Designing a minibinder against a bacterial ribonuclease P protein

Ribonuclease P trims the leader from precursor transfer RNAs, and its small, basic protein component helps the catalytic RNA do that job. The target here is that protein component, from Gammaproteobacteria; the sequence may be only one domain of it.

Target sequence: MTSGITSGRAVLRAGQKLCTAAEFERARKSRSRQSNSLFSVQWIENGLGGARIGMAVGVRAVGAAVTRNRVRRLIRESFRLRRQELPAVDIFVIARSGVRSASNAQVFASLERLWREIRA

The binder is a 65-residue minibinder with two helices followed by a strand.

Starting binder sequence: QSEEEREEERLFAAGALSMWLRALIRRAKRQGKSQAVIEDLRRQHREVMKAFTGNEVEFEGDEDQ

A model of the two together, with the target as the first chain:
Amino acid sequence: MTSGITSGRAVLRAGQKLCTAAEFERARKSRSRQSNSLFSVQWIENGLGGARIGMAVGVRAVGAAVTRNRVRRLIRESFRLRRQELPAVDIFVIARSGVRSASNAQVFASLERLWREIRA
Amino acid sequence: QSEEEREEERLFAAGALSMWLRALIRRAKRQGKSQAVIEDLRRQHREVMKAFTGNEVEFEGDEDQ
């Protein structure tokens, strides 16, 4: 049984072994990642007809709710504009503390550079 | 390793597991698996989101797409 996900520790959720968490973890080590000062991203082929996105825009890294909501909106808009040009991958975006002082233009430029690195 | 890098690794792990569970849910639905199987996968997905991130992680797109 994998350890449960607990506050303050980087552990995977305790779950059923039949869900192949160990197999997923081995594949995760080869997962594509890219970072810059504003965002970190990872992606994996999804076997669907198009790209999908998940995001982590947290209090610790990003701060105030107004800023978090602005950042989430900018990520969604940037993704929406480029989605049809991306491969069929699931993308997970993590906002970094640098985004707190970034203008909208800087955020878009940062995301555009990251999308260009994403290949299946 | 900086504190921000450790947090990123935690979030990447949670994100990867979440994306994988969402894929399993979609596959289970396409295959006509029982509601009990689908709900167990949804429970695991909720537990991952709660344990790693509280409400800081959002995913776009429906499981059904």
């Amino acid at each position: 049984m994998t350890s449960g996900i607990t506050s303050g520790r980087a552990v995977l959720r305790a779950g059923q072994k039949l869900c192949t968490a160990a197999e997923f973890e081995r594949a995760r080590k080869s997962r594509s990642r890219q970072s810059n000062s504003l965002f970190s991203v990872q992606w994996i082929e999804n076997g669907l007809g198009g790209a999908r996105i998940g995001m982590a825009v947290g209090v610790r890294a990003v701060g105030a709710a107004v800023t978090r909501n602005r950042v989430r909106r900018l990520i969604r808009e940037s993704f929406r504009l480029r989605r049809q040009e991306l491969p069929a991958v699931d993308i997970f975006v993590i906002a970094r503390s640098g985004v707190r002082s970034a203008s909208n233009a800087q955020v878009f430029a940062s995301l555009e550079r990251l999308w260009r690195e994403i290949r299946a | 390793q900086s504190e921000e890098e450790r947090e990123e690794e935690r979030l990447f792990a949670a994100g990867a597991l979440s994306m994988w569970l969402r894929a399993l849910i979609r596959r289970a639905k396409r295959q006509g698996k029982s509601q009990a199987v689908i709900e167990d996968l949804r429970r695991q997905h909720r537990e991952v989101m709660k344990a790693f991130t509280g409400n800081e992680v959002e995913f776009e797109g429906d499981e059904d797409q």

The site combines a β-sheet surface with a neighboring helix. Target strand residues such as Gln42, Ile53, Met55, Phe92 and Ile94 offer backbone edges and greasy patches, while Arg33, Arg52, Arg72, Arg76 and Arg96 make the surroundings strongly positive. The binder's helix 1 lies across the sheet, and its strand pairs with the target strand around Ile53 to Val57.

Every structure and every verdict on binding below comes from computation, not from an experiment. Each variant is compared with the baseline, meaning the best design so far, and replaces it only if it is predicted to bind better.

1. What happens if the binder's strand swaps an aromatic for a charge, Phe59Arg? The variant is predicted to bind worse, and the baseline stays. Phe59 rests against the target's Gly54 and Phe92, whereas Arg59 has no confidently modelled position. A likely reason is that a charged chain is a poor replacement for an aromatic one beside Phe92.

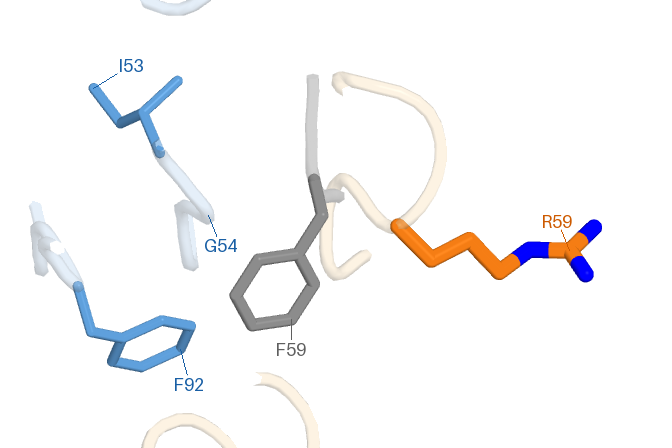
Phe59Arg, with the old side chain in gray, the new one in orange and the target's Ile53, Gly54 and Phe92 in blue. Only one of the repeated predictions is pictured each time, with dashes for its possible hydrogen bonds; the description keeps to bonds found in a majority of the models.

2. Does helix 2 gain anything from an aromatic ring, Gln44Tyr? Predicted affinity is about the same, so the swap is not kept. Neither Gln44 nor Tyr44 holds a steady contact with the target, which probably explains the small effect. Elsewhere, binder Met19 gains Ile91, while Glu56 loses its backbone pairing with Val57.

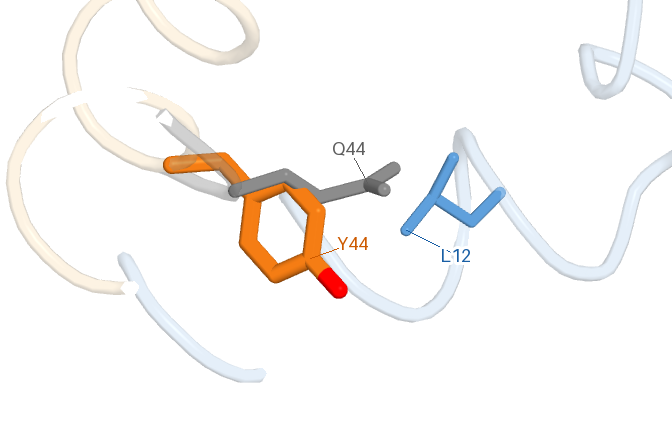
Gln44Tyr, with the old binder laid onto the new pose and the target's Leu12 drawn.

3. How does helix 1 take a proline in place of an acid, Glu9Pro? The modelled interface comes out roughly level, and the baseline stands. Glu9 forms a salt bridge with the target's Arg33, and Pro9 touches nothing steadily. Binder Phe12 also loses its backbone hydrogen bond to Gln42. A new salt bridge from binder Glu56 to Arg60 may offset some of this.

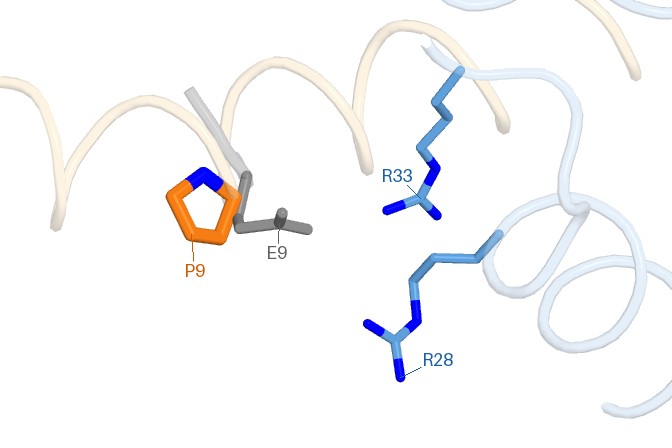
Glu9Pro, beside the target's Arg28 and Arg33.

4. What do two swaps on helix 1 do together, Phe12Ser and Arg26Tyr? The variant comes out far ahead in the prediction, and both swaps enter the baseline. Phe12 packs against Arg33, Ser40, Val41, Gln42 and Ile94; Ser12 gives that up for a hydrogen bond to Arg31, keeping its backbone bond to Gln42. Arg26 sits by Leu48 and uncomfortably near Arg52, and Tyr26 keeps Leu48 without the matching charge. Losing that repulsion may help, but the pair cannot be separated here.

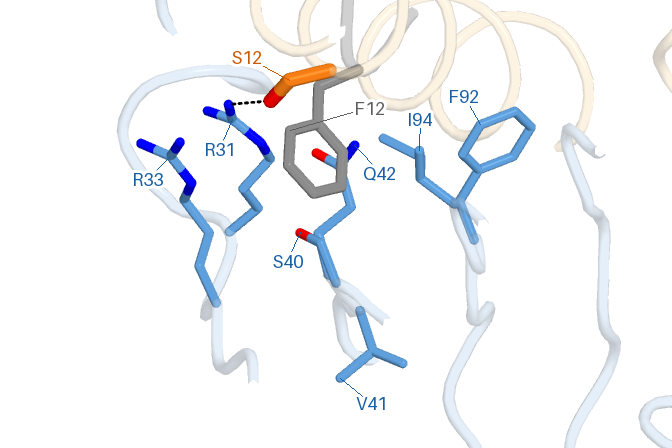
Phe12Ser, with the target's Arg31, Arg33, Ser40, Val41, Gln42, Phe92 and Ile94.

5. Can helix 1 use more bulk at one position and an acid at another, Ala16Trp with Leu21Asp? The pair is predicted to diminish binding and is dropped. Ala16 lies against the target's Arg28 and Arg31; Trp16 reaches Phe24, Arg28, Gln42, Trp43 and Ile44. Leu21 hardly meets the target, and Asp21 does not. The binder shifts, and Glu56 loses its pairing with Val57. Trp16's size may force that shift, though either swap could contribute.

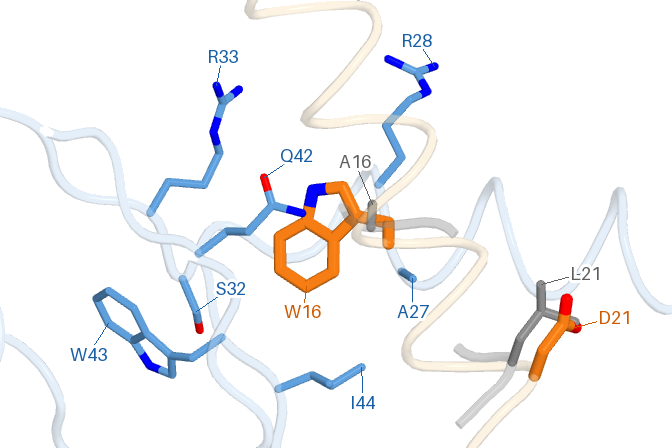
Ala16Trp and Leu21Asp, with the target's Ala27, Arg28, Ser32, Arg33, Gln42, Trp43 and Ile44.

6. What if helix 1 gets a shorter acid and a proline, Glu8Asp and Ala16Pro? The modelled interface deteriorates sharply, so neither swap is kept. Glu8 forms a salt bridge with the target's Arg96, and Ala16 nestles by Arg28 and Arg31. Neither replacement can be placed with confidence. Proline tends to interrupt helices, which may be the larger problem, but the two swaps were not tested apart.

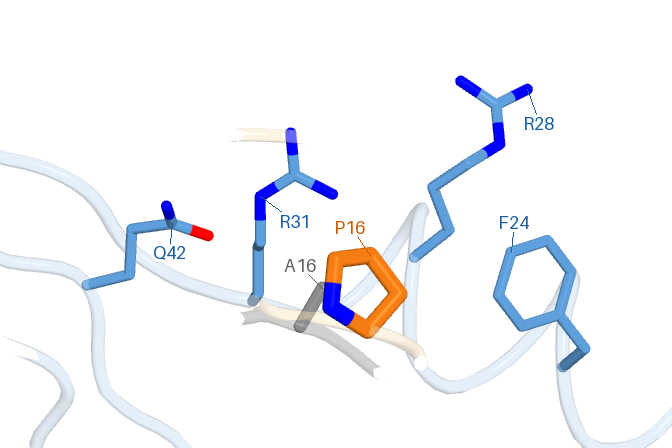
Ala16Pro, near the target's Phe24, Arg28, Arg31 and Gln42.

7. Would reversing a charge opposite the target's Arg52 pay off, Arg22Glu? Predicted affinity is much lower, and the baseline holds. Arg22 packs beside Arg52 despite the like charges, and Glu22 does form a salt bridge with it. Yet the pose moves: Glu56 and Glu58 lose their backbone pairing with Val57 and Met55. That loss plausibly outweighs the new salt bridge, although the contacts don't show what sets off the move.

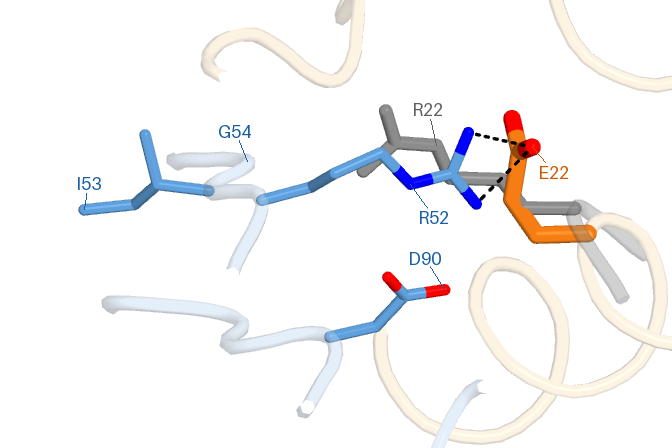
Arg22Glu, with the target's Arg52, Ile53, Gly54 and Asp90.

8. Can two acids near target arginines be replaced by basic side chains, Glu7His and Glu60Arg? The variant falls behind in the prediction and is set aside. Glu7 has a salt bridge with the target's Arg60; His7 only packs there. Glu60 has salt bridges with Arg76 and Arg80, while Arg60 of the binder keeps the backbone pairing with Ile53 but places like charge near Arg76. Lost charge attraction is a reasonable suspect, shared between the two swaps.

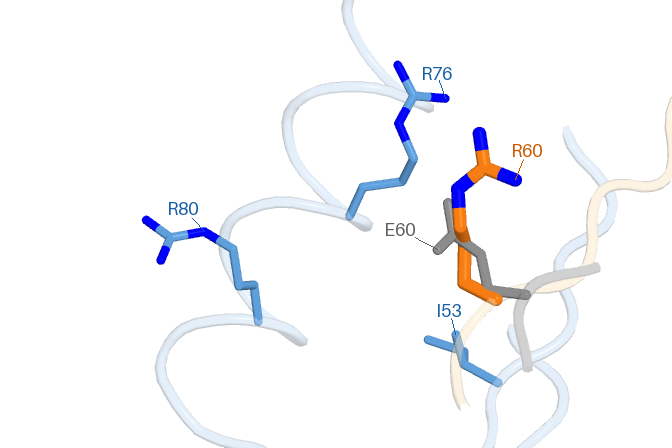
Glu60Arg, with the target's Ile53, Arg76 and Arg80.

9. What does Glu7 contribute by itself, judged by Glu7Thr? This variant is predicted to bind worse, and Glu7 stays. Thr7 still rests against the target's Arg60 but cannot form the salt bridge, the likeliest cause. Binder Ser18 also leaves Phe92.

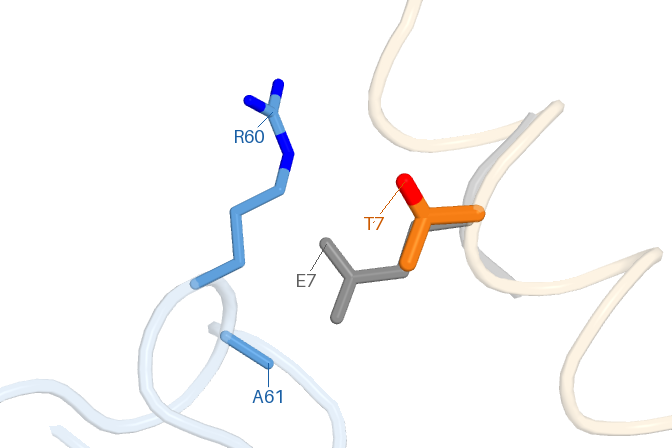
Glu7Thr, beside the target's Arg60 and Ala61.

10. Does a negative charge suit helix 2, Gln44Glu? It is predicted to diminish binding, and the baseline is unchanged. In the current pose, Gln44's side chain hydrogen-bonds to the backbone of the target's Gln16; Glu44 packs on Ala14 instead. The pose shifts, and binder Phe52 gains Phe92 while Ala16 loses Arg28. The missing hydrogen bond may be part of the cost.

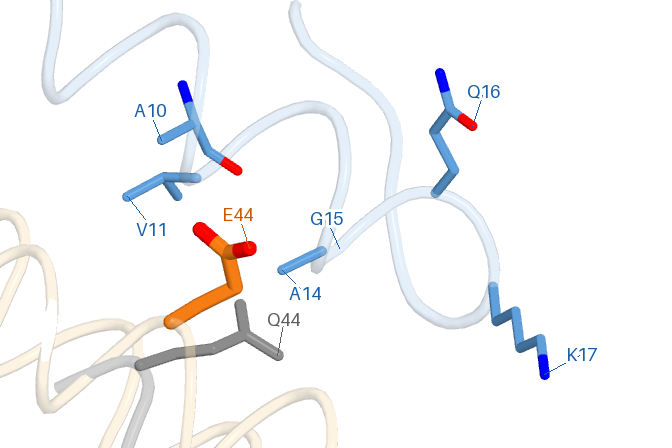
Gln44Glu, with the target's Ala10, Val11, Ala14, Gly15, Gln16 and Lys17.

11. How much does the indole on helix 1 matter, tested by Trp20Asn? The modelled interface deteriorates, so Trp20 remains. It covers the target's Leu18, Cys19, Glu23 and Ala27, while Asn20 has no steady contact. A small polar chain probably cannot replace that broad aromatic surface.

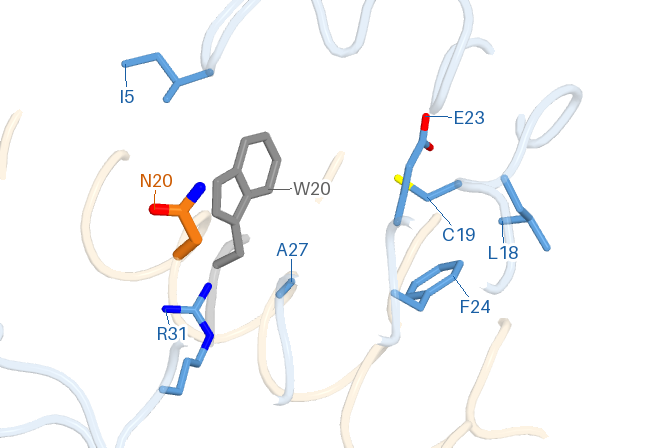
Trp20Asn, with the target's Ile5, Leu18, Cys19, Glu23, Phe24, Ala27 and Arg31.

12. What follows from removing one arginine and adding another, Arg22Met and Glu58Arg? The variant comes out behind in the prediction, and neither swap is carried forward. Met22 still packs on the target's Arg52, now without like charge. Glu58, however, has salt bridges with Arg72 and Arg76 and backbone pairing with Met55; Arg58 makes only slight contact with Ile53 and Gly54. Repulsion among arginines may be to blame, but the swaps came together.

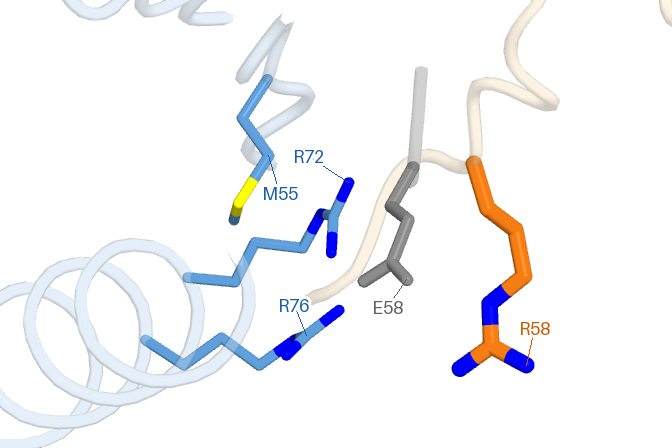
Glu58Arg, with the target's Met55, Arg72 and Arg76.

13. Is a smaller aromatic acceptable alongside a basic chain on helix 2, Trp20Tyr and Gln44Lys? Predicted affinity barely changes, and the baseline stays. Tyr20 packs on the target's Glu23, Arg26 and Ala27 and hydrogen-bonds to Arg26. Lys44's side chain hydrogen-bonds to the backbone of Leu18. These contacts may make up for those lost, as both positions remain engaged.

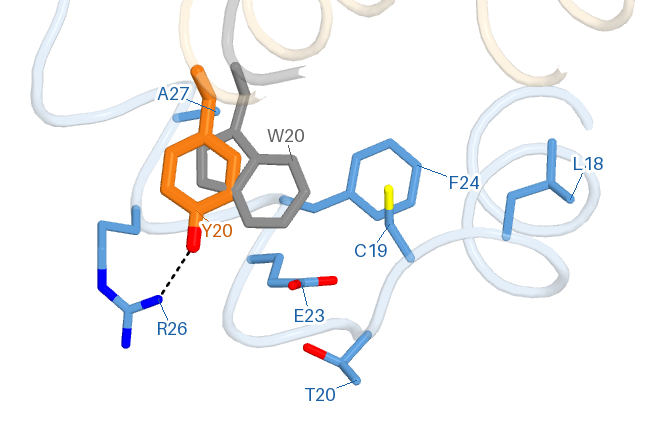
Trp20Tyr, with the target's Leu18, Cys19, Thr20, Glu23, Phe24, Arg26 and Ala27.

14. What if helix 1 loses one side chain and enlarges another, Glu7Gly and Leu11Tyr? The variant is predicted to bind far worse and is rejected. Gly7 has no contact where Glu7 held Arg60. Leu11 packs on the target's Ala56 and Ile94, but Tyr11 keeps only Ile94, and the pose shifts. Tyrosine's size may fit poorly here, though the lost acid could matter as much.

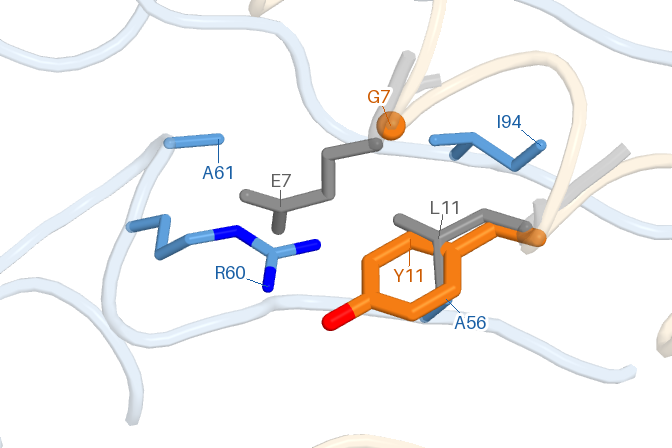
Leu11Tyr and Glu7Gly, with the target's Ala56, Arg60, Ala61 and Ile94.

15. Could a greasy side chain serve in the strand where an acid sits, Glu60Leu? The modelled interface improves, and Leu60 joins the baseline. Glu60's salt bridges with the target's Arg76 and Arg80 disappear, but the backbone pairing with Ile53 survives. Leu60 packs on Ile53, Met55, Arg76 and Phe79, and this hydrophobic contact probably repays the lost charge pairing.

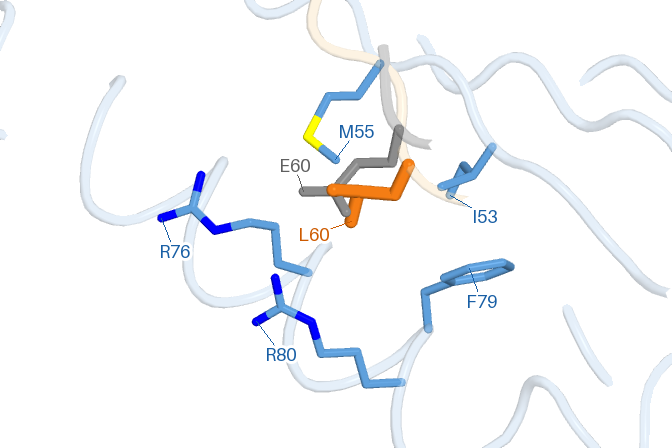
Glu60Leu, with the target's Ile53, Met55, Arg76, Phe79 and Arg80.

16. With Tyr26 and Leu60 in place, what does restoring the original aromatic do, Ser12Phe? It is predicted to boost binding by a large margin, and Phe12 is carried forward. Ser12's hydrogen bond to the target's Arg31 gives way to packing on Arg33, Ser40, Val41, Gln42, Phe92 and Ile94. Glu8 gains Ser40 and Glu9 regains its Arg33 salt bridge, while Glu7 leaves Arg60. The larger hydrophobic surface likely suits the sheet better than serine does.

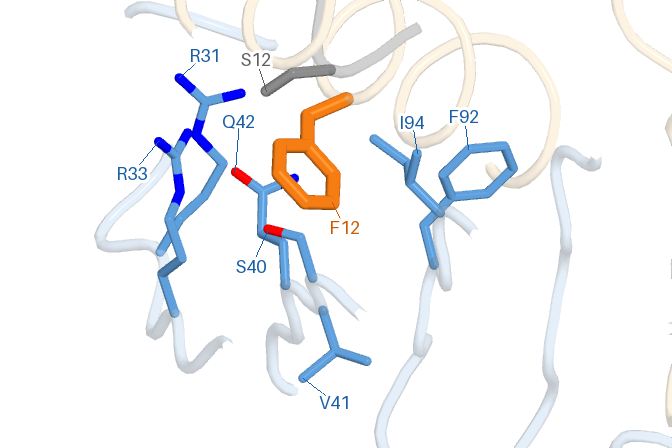
Ser12Phe, with the target's Arg31, Arg33, Ser40, Val41, Gln42, Phe92 and Ile94.

The overall best is this last variant, predicted to bind far better than the starting design, from which it differs only by Arg26Tyr and Glu60Leu.

Final binder sequence: QSEEEREEERLFAAGALSMWLRALIYRAKRQGKSQAVIEDLRRQHREVMKAFTGNEVEFLGDEDQ

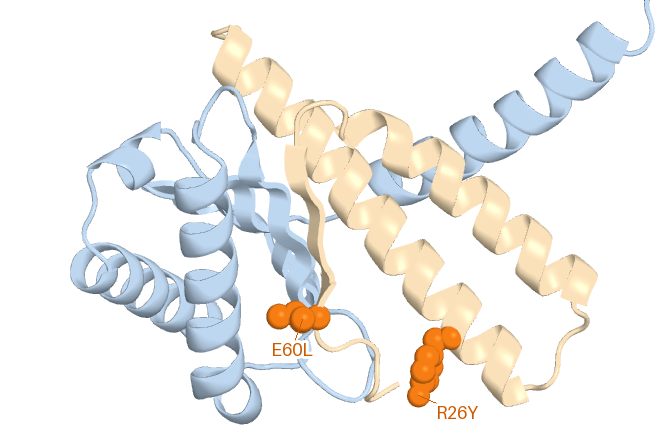
The whole final complex, target in pale blue and binder in pale orange, with the side chains that differ from the start as orange spheres.

What does this target want from a binder? The predictions favor a hydrophobic helix face over the sheet, with Phe12 at its center and Leu11 beside it. Position 20 seems to want an aromatic: asparagine does worse, while tyrosine holds level alongside a second swap. In the strand, Phe59 is favored over arginine, and leucine at 60 over glutamate, provided the backbone pairing with the target's strand persists.

Around that core, acids suit the arginines. Glu8, Glu56 and Glu58 all form salt bridges in the final model. Glu9 does too, though proline there cost little in an earlier background. Glu7 helped when it held Arg60, but the best design no longer relies on that contact. Tyr26 is probably favorable, since restoring Phe12 suggests that serine was not the source of the earlier gain; still, Arg26Tyr was never tested alone, and Tyr26 has no steady contact in the final model to explain its benefit.

The predictions advise against adding arginines beside the target's own, and against proline or tryptophan at position 16, although those verdicts come from paired swaps. They also warn that a new salt bridge is no bargain if the strand pairing slips, as Arg22Glu shows.